The target is a DUF1330 domain-containing protein: MSKGYWIVTTTVTNPEGFGEYVQGFTTWIQSIGGKVAAKDLDAKTVEGKGGHLAVIIEFPSKEVASEAYNRADYQELSKLRWANSSETNITIMNGSVTH

The starting binder is a nanobody, numbered sequentially along its chain: QLQLVESGGGLVQAGGSLRLSCTASGFTYPMGWFRQGPGKEREFVASIRWSGDSTYYADSVKGRFTISRDNAKNTLYLQMNSLKSEDTAVYYCAAWGLPPGPGLYITVYWGKGTRVTVSS

Predicted complex (target, then binder):
Amino acid sequence: MSKGYWIVTTTVTNPEGFGEYVQGFTTWIQSIGGKVAAKDLDAKTVEGKGGHLAVIIEFPSKEVASEAYNRADYQELSKLRWANSSETNITIMNGSVTH
Amino acid sequence: QLQLVESGGGLVQAGGSLRLSCTASGFTYPMGWFRQGPGKEREFVASIRWSGDSTYYADSVKGRFTISRDNAKNTLYLQMNSLKSEDTAVYYCAAWGLPPGPGLYITVYWGKGTRVTVSS
């Protein structure tokens, strides 16, 4: 069974308000079976437009990852992200198994 | 404890230039400049990776402001050109990091600020 992922890049515009978001996000993601698989606040975008914060979130499946974004509780929490970051990209993908 | 000390603020006429400096401990953090105008919330101005090779700017300052750092001197700079009255604010130096371990938490270190006033 394939895992699902959010591939996230963003630029933090207000670290204090963004800190509130990530605090709530950390608790919320655990409640739905997700986890932070990778994080880097000094990420380098070498092509395209990204930000200095890069995060990979792992979910039990792509369906869970997709549904997570549309949940009412996440959309309410994401208001803190919208207000305190810019140039956000979130891509939802599955982790295809390669042999 | 990380300490951030800003300098270089002052009164300048519109169209003028100022260079802000911020001295910090030798931490390997991304750093940036923020500002807070009268009656407004603090807003992002610019940030720079520790290595200095990637920079990010708010749209309102892009093309006019340049952020840079000299890690040998533990100093962050903001060159502000073509200043406008709306650039009037207290400018804050900041550094932030993600501690190791599980979860996604941000630690932020702020300077005390330096005032910039742009007269018309």

All structures and outcomes here are computed predictions, untested by experiment.

Does giving the binder asparagine in place of Trp50, alanine in place of Gly97 and tyrosine in place of Leu98 undermine what the starting design does well?

Result: No, predicted binding keeps pace, and the starting design remains the incumbent, the best so far. Position 50 still hydrogen-bonds to target Asp42 through its backbone, which needs no particular side chain. Tyr98 lies against target Lys39, Asp40 and Leu41, as leucine does.

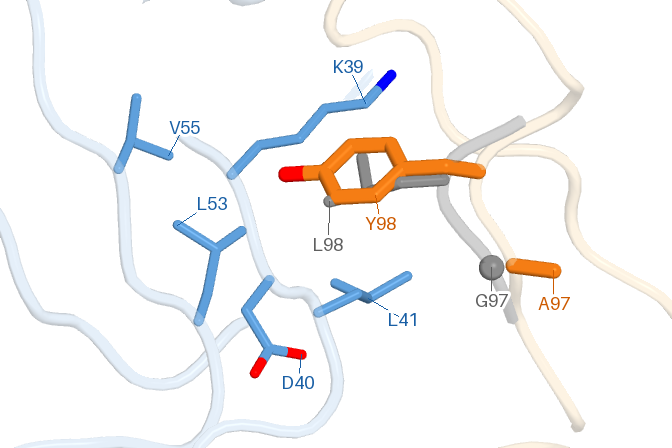
Tyrosine in place of Leu98 and alanine in place of Gly97 near target Lys39, Asp40 and Leu41, with old side chains gray, new ones orange and target residues blue. The close-ups each come from a single predicted structure, whose polar contacts are dashed; the discussion ignores those that don't recur across predictions.

Do leucine in place of Pro100, phenylalanine in place of Tyr105 and asparagine in place of Ile106 reduce the binder's affinity?

Result: Yes, predicted affinity falls sharply. The variant cannot be placed reliably on the target, so its contacts are unknown. In the incumbent, Tyr105 rests on target Thr26 and Ile106 on target Phe18. Polar asparagine may suit that aromatic neighbour poorly, but no single change can be blamed.

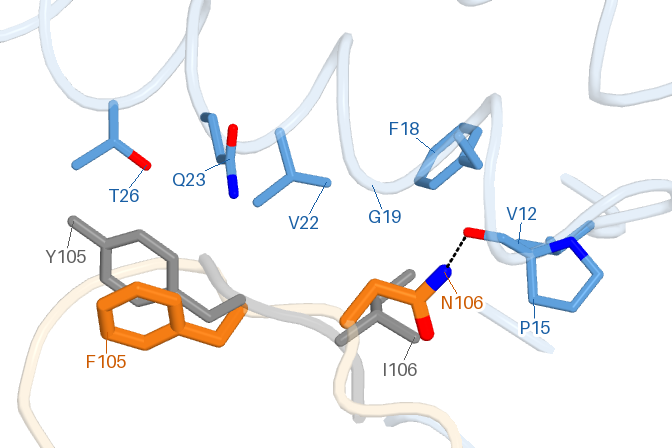
Phenylalanine in place of Tyr105 and asparagine in place of Ile106, near target Phe18, Val22 and Thr26.

Does the variant with alanine in place of Tyr56 show enhanced affinity over the incumbent?

Result: No, predicted affinity is comparable, and the change is not kept. Tyrosine covers target Thr11, Gly51 and His52, whereas alanine only grazes Thr11. Binder Phe34 gains contact with target Asn14, so either that compensates or the ring contributes little.

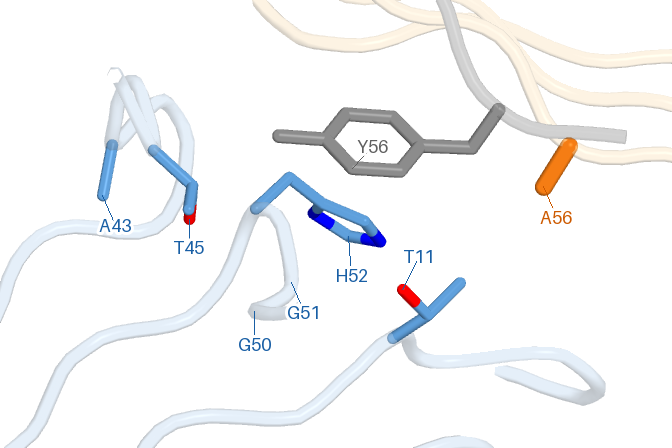
Alanine in place of Tyr56, near target Thr11, Gly51 and His52.

With tyrosine in place of Trp50, glycine in place of Pro99 and lysine in place of Thr107, how does the binder compare with the incumbent?

Result: It is predicted to bind comparably, so the incumbent stays. Positions 50 and 99 keep their backbone hydrogen bonds to target Asp42 and Lys39 respectively. Neither residue at 107 makes lasting contact with the target.

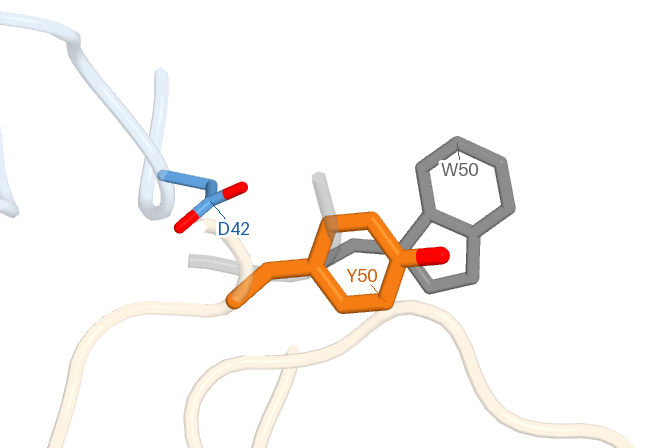
Tyrosine in place of Trp50, beside target Asp42.

Does arginine in place of the binder's Pro99 help or hurt?

Result: It helps predicted binding, and this variant becomes the incumbent. Arginine makes the same backbone hydrogen bond to target Lys39 as proline, while binder Arg49 loses its bond to the backbone of target Ala43. These contacts do not explain the gain.

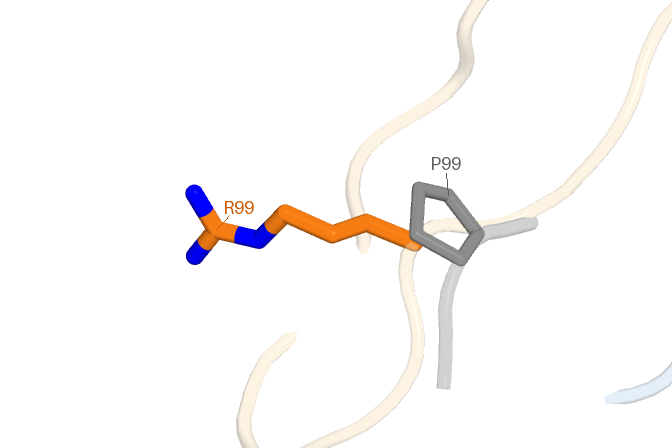
Arginine in place of Pro99, with no target residue near enough to draw.

Is binding preserved, improved or reduced with asparagine in place of the binder's Arg49?

Result: Preserved, by prediction, and the incumbent is unchanged. Arginine forms a salt bridge with target Asp42 but also sits near the positive target Lys44. Asparagine gives up both and touches target His52, so the lost attraction and the relieved repulsion may roughly cancel.

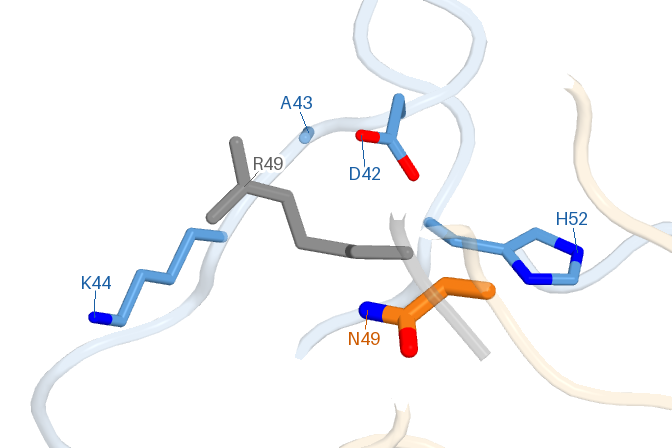
Asparagine in place of Arg49, near target Asp42, Lys44 and His52.

Do asparagine in place of Arg49, alanine in place of Trp50 and isoleucine in place of Leu104 undermine the incumbent's strengths?

Result: No, they are predicted to build on them, and all three are carried forward. Ile104 keeps leucine's contacts with target Val22, Thr26 and Val55, and trades Lys39 for the hydrophobic Phe25 and Val36. Ala50 retains the backbone bond to target Asp42, while Asn49 only brushes the target. A better fit of branched isoleucine between the target's helix and strands is plausible, though no variant isolates it.

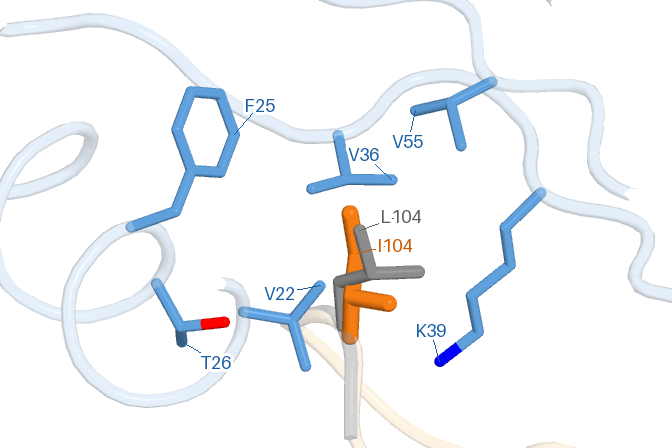
Isoleucine in place of Leu104, among target Val22, Phe25, Val36 and Val55.

Do alanine in place of Ser47, lysine in place of Ser54 and threonine in place of Pro102 reduce the binder's affinity?

Result: Yes, computed affinity drops steeply, and no dependable binding arrangement emerges. Alanine cannot make Ser47's hydrogen bond to target His52. Lysine puts a positive charge where Ser54 touches target Lys44, and losing Pro102, which skims target Lys39, may loosen the binder's loop. Any of these could contribute.

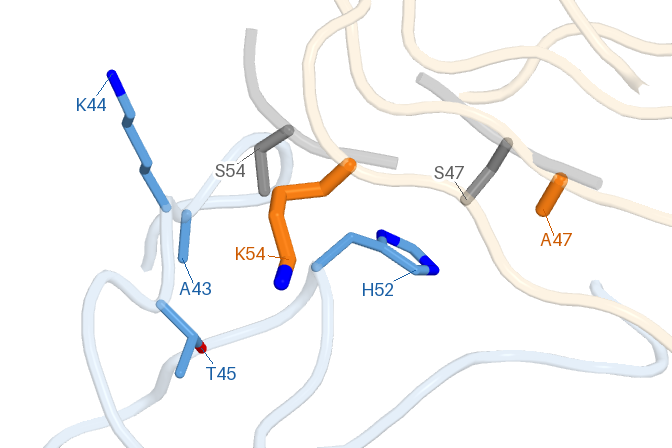
Lysine in place of Ser54 and alanine in place of Ser47, near target Lys44 and His52.

Does the variant with isoleucine in place of Gly103 show enhanced affinity over the incumbent?

Result: No, predicted affinity is greatly diminished. The backbone bond to target Lys39 survives, but the new side chain presses on target Thr26, and binder Tyr105 loses its contact there. This suggests that glycine leaves room the loop needs to seat against the helix.

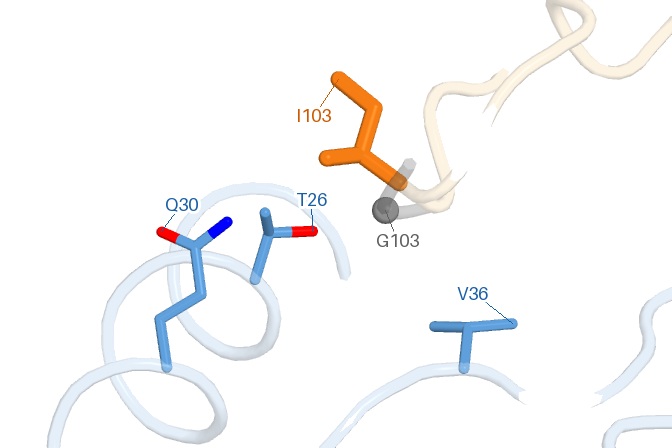
Isoleucine in place of Gly103, near target Thr26, Gln30 and Val36.

With serine in place of Asp53, threonine in place of Leu98 and phenylalanine in place of Tyr105, how does the binder compare with the incumbent?

Result: It is expected to bind worse. Ser53 lacks the salt bridge to target Lys44, and the smaller Thr98 reaches target Leu41 but no longer Lys39 or Asp40. Phe105 makes only glancing contact with target Thr26, and binder Trp96 comes away from target Leu41. This variant cannot separate the costs of these losses.

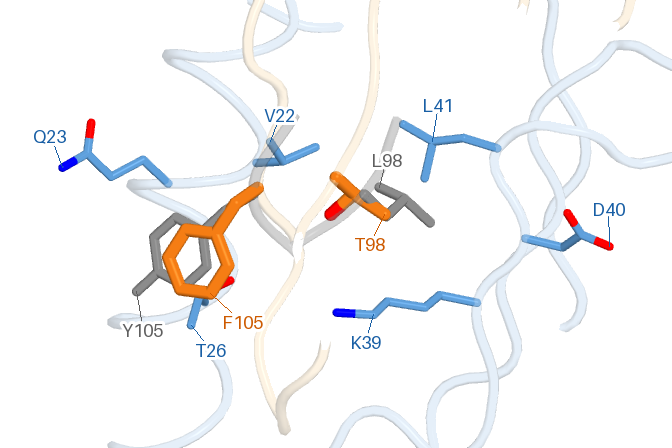
Threonine in place of Leu98 and phenylalanine in place of Tyr105, near target Thr26, Lys39 and Leu41.

Does tryptophan in place of the binder's Ile106 help or hurt?

Result: Neither, in the prediction, so isoleucine stays. The larger ring keeps target Phe18, Val22 and Leu41, adds Val12 and Gly19, and hydrogen-bonds to the backbone of Pip15's helix start at Pro15. Binder Asn49 and Ala50 also gain contacts, but Trp96, Leu98 and Arg99 give up some along target residues 39 to 41, which may offset the gains.

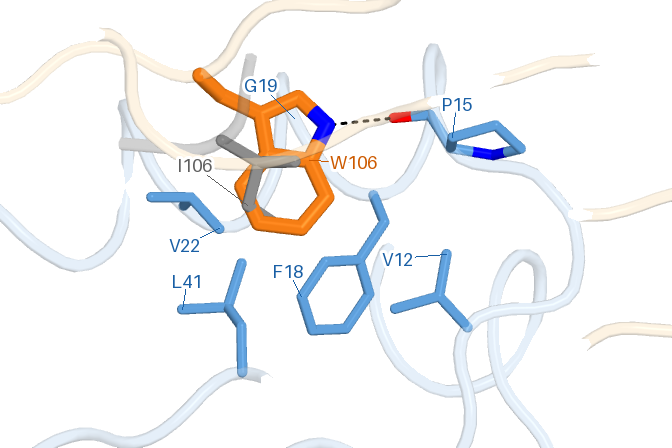
Tryptophan in place of Ile106, near target Pro15, Phe18, Val22 and Leu41.

Is binding preserved, improved or reduced with methionine in place of the binder's Gly103?

Result: Predicted binding is much reduced. Methionine keeps the backbone bond to target Lys39 but, like isoleucine, takes target Thr26 from binder Tyr105. Binder Ile104 also loses target Phe25. Even a flexible, unbranched side chain appears to crowd this spot.

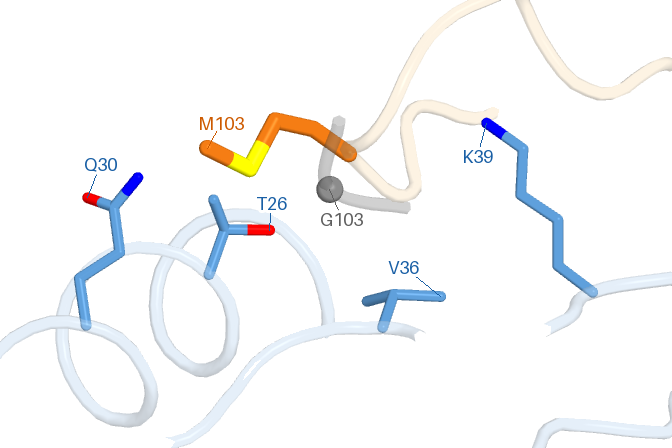
Methionine in place of Gly103, near target Thr26, Val36 and Lys39.

Does phenylalanine in place of Tyr105 undermine what the incumbent does well?

Result: Yes, it weakens predicted binding. The ring still rests on target Thr26 and also reaches Gln23, so lost packing does not explain the outcome. The only chemical difference is tyrosine's hydroxyl, which may suit this polar stretch of helix or the water around it.

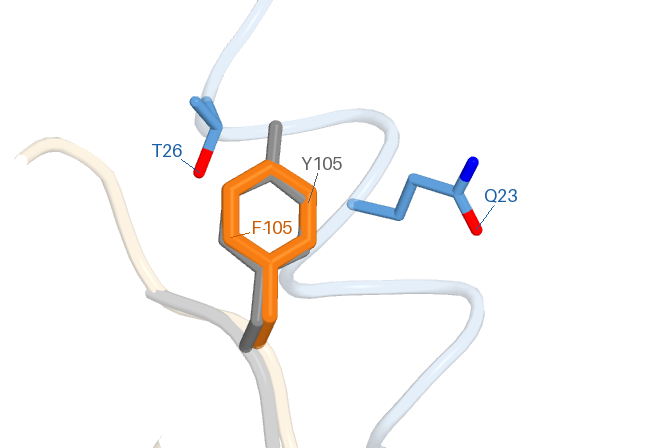
Phenylalanine in place of Tyr105, beside target Gln23 and Thr26.

Do valine in place of Leu98, glutamine in place of Arg99 and lysine in place of Gly103 reduce the binder's affinity?

Result: Yes, modelled affinity is far lower. Val98 loses target Asp40, while positions 99 and 103 keep their backbone bonds to target Lys39. Lys103 leans on target Thr26, Tyr105 loses that contact, and Ile104 leaves target Phe25. Methionine at 103 produces the same pattern alone, making lysine the likeliest cause, although the other changes may contribute.

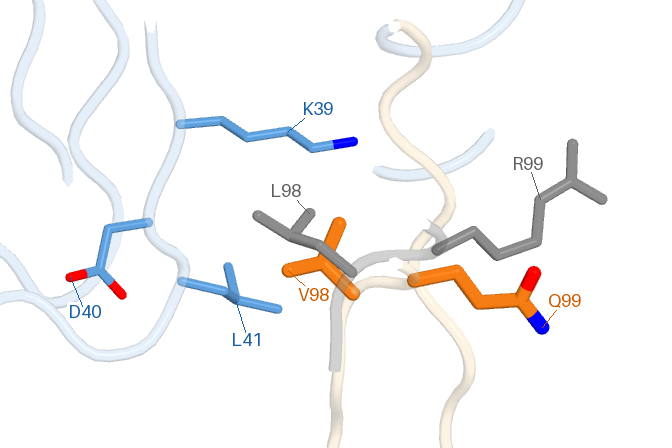
Valine in place of Leu98 and glutamine in place of Arg99, near target Lys39, Asp40 and Leu41.

Does the variant with leucine in place of Arg99 show enhanced affinity over the incumbent?

Result: No, predicted affinity is similar, and arginine stays. The backbone bond to target Lys39 persists. Since uncharged leucine does about as well, arginine's earlier advantage over proline probably does not come from its charge.

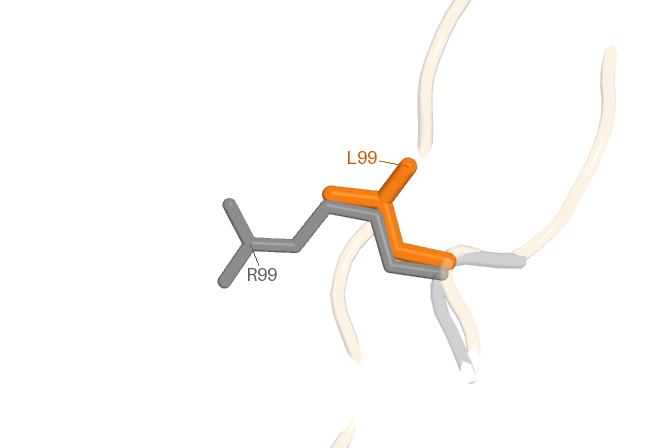
Leucine in place of Arg99, with no target residue near enough to draw.

With threonine in place of Pro30, how does the binder compare with the incumbent?

Result: It is predicted to bind better, and the change is kept. Proline simply rests against target Asp42, whereas threonine touches target Leu41 and hydrogen-bonds to its backbone. Binder Asn49 and Ser51 also gain hydrogen bonds to Asp42. Unlike proline, threonine can donate a hydrogen bond, and it may help a polar network settle around this target loop.

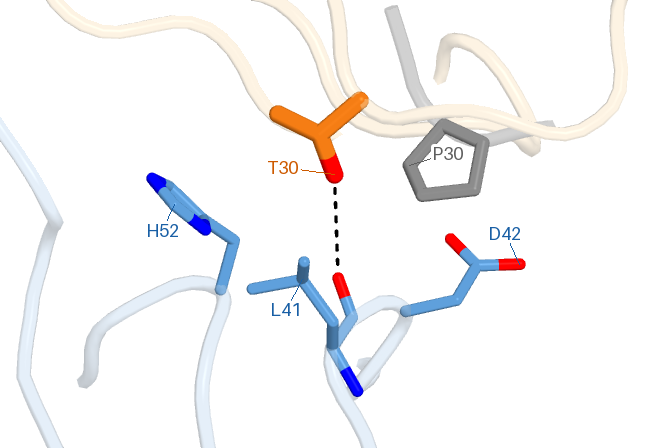
Threonine in place of Pro30, near target Leu41, Asp42 and His52.

The best design overall carries threonine in place of Pro30, asparagine in place of Arg49, alanine in place of Trp50, arginine in place of Pro99 and isoleucine in place of Leu104. It is predicted to bind far better than the starting design, with a confidently modelled interface.

Its sequence is: QLQLVESGGGLVQAGGSLRLSCTASGFTYTMGWFRQGPGKEREFVASINASGDSTYYADSVKGRFTISRDNAKNTLYLQMNSLKSEDTAVYYCAAWGLRPGPGIYITVYWGKGTRVTVSS

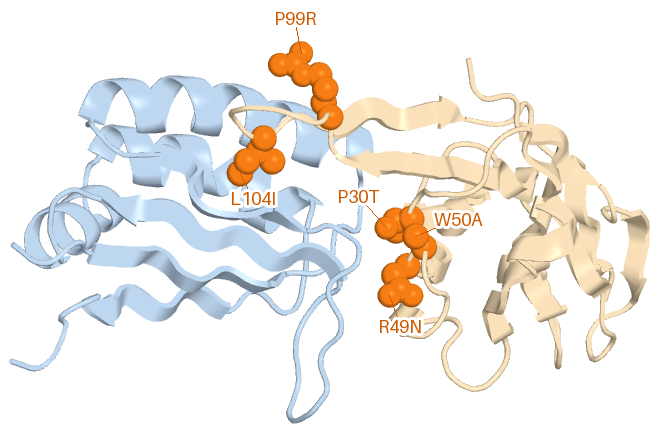
The whole final complex, with the target pale blue, the binder pale orange and the side chains that differ from the start as orange spheres.

Against this target, the predictions favor a binder whose long loop holds target Lys39 through backbone hydrogen bonds from positions 99, 101 and 103, while hydrophobic side chains cover the surface nearby. Isoleucine at 104 fits among target Val22, Phe25, Val36 and Val55, and isoleucine or tryptophan at 106 covers target Phe18. Leucine or tyrosine at 98 spans target residues 39 to 41. Tyrosine is preferred to phenylalanine at 105, and either arginine or leucine serves at 99.

Around target Leu41 and Asp42, the predictions favor small polar partners: binder Thr30, with Asn49 and Ser51 alongside. Binder position 50 bonds through its backbone and accepts varied side chains, and the ring at 56 appears dispensable.

The clearest thing to avoid is bulk at binder position 103, where every replacement tried for glycine comes with far weaker predicted binding. Smaller residues at 98, asparagine at 106, lysine at 54 and loss of the prolines at 100 or 102 also warrant caution, though each appears only alongside other changes.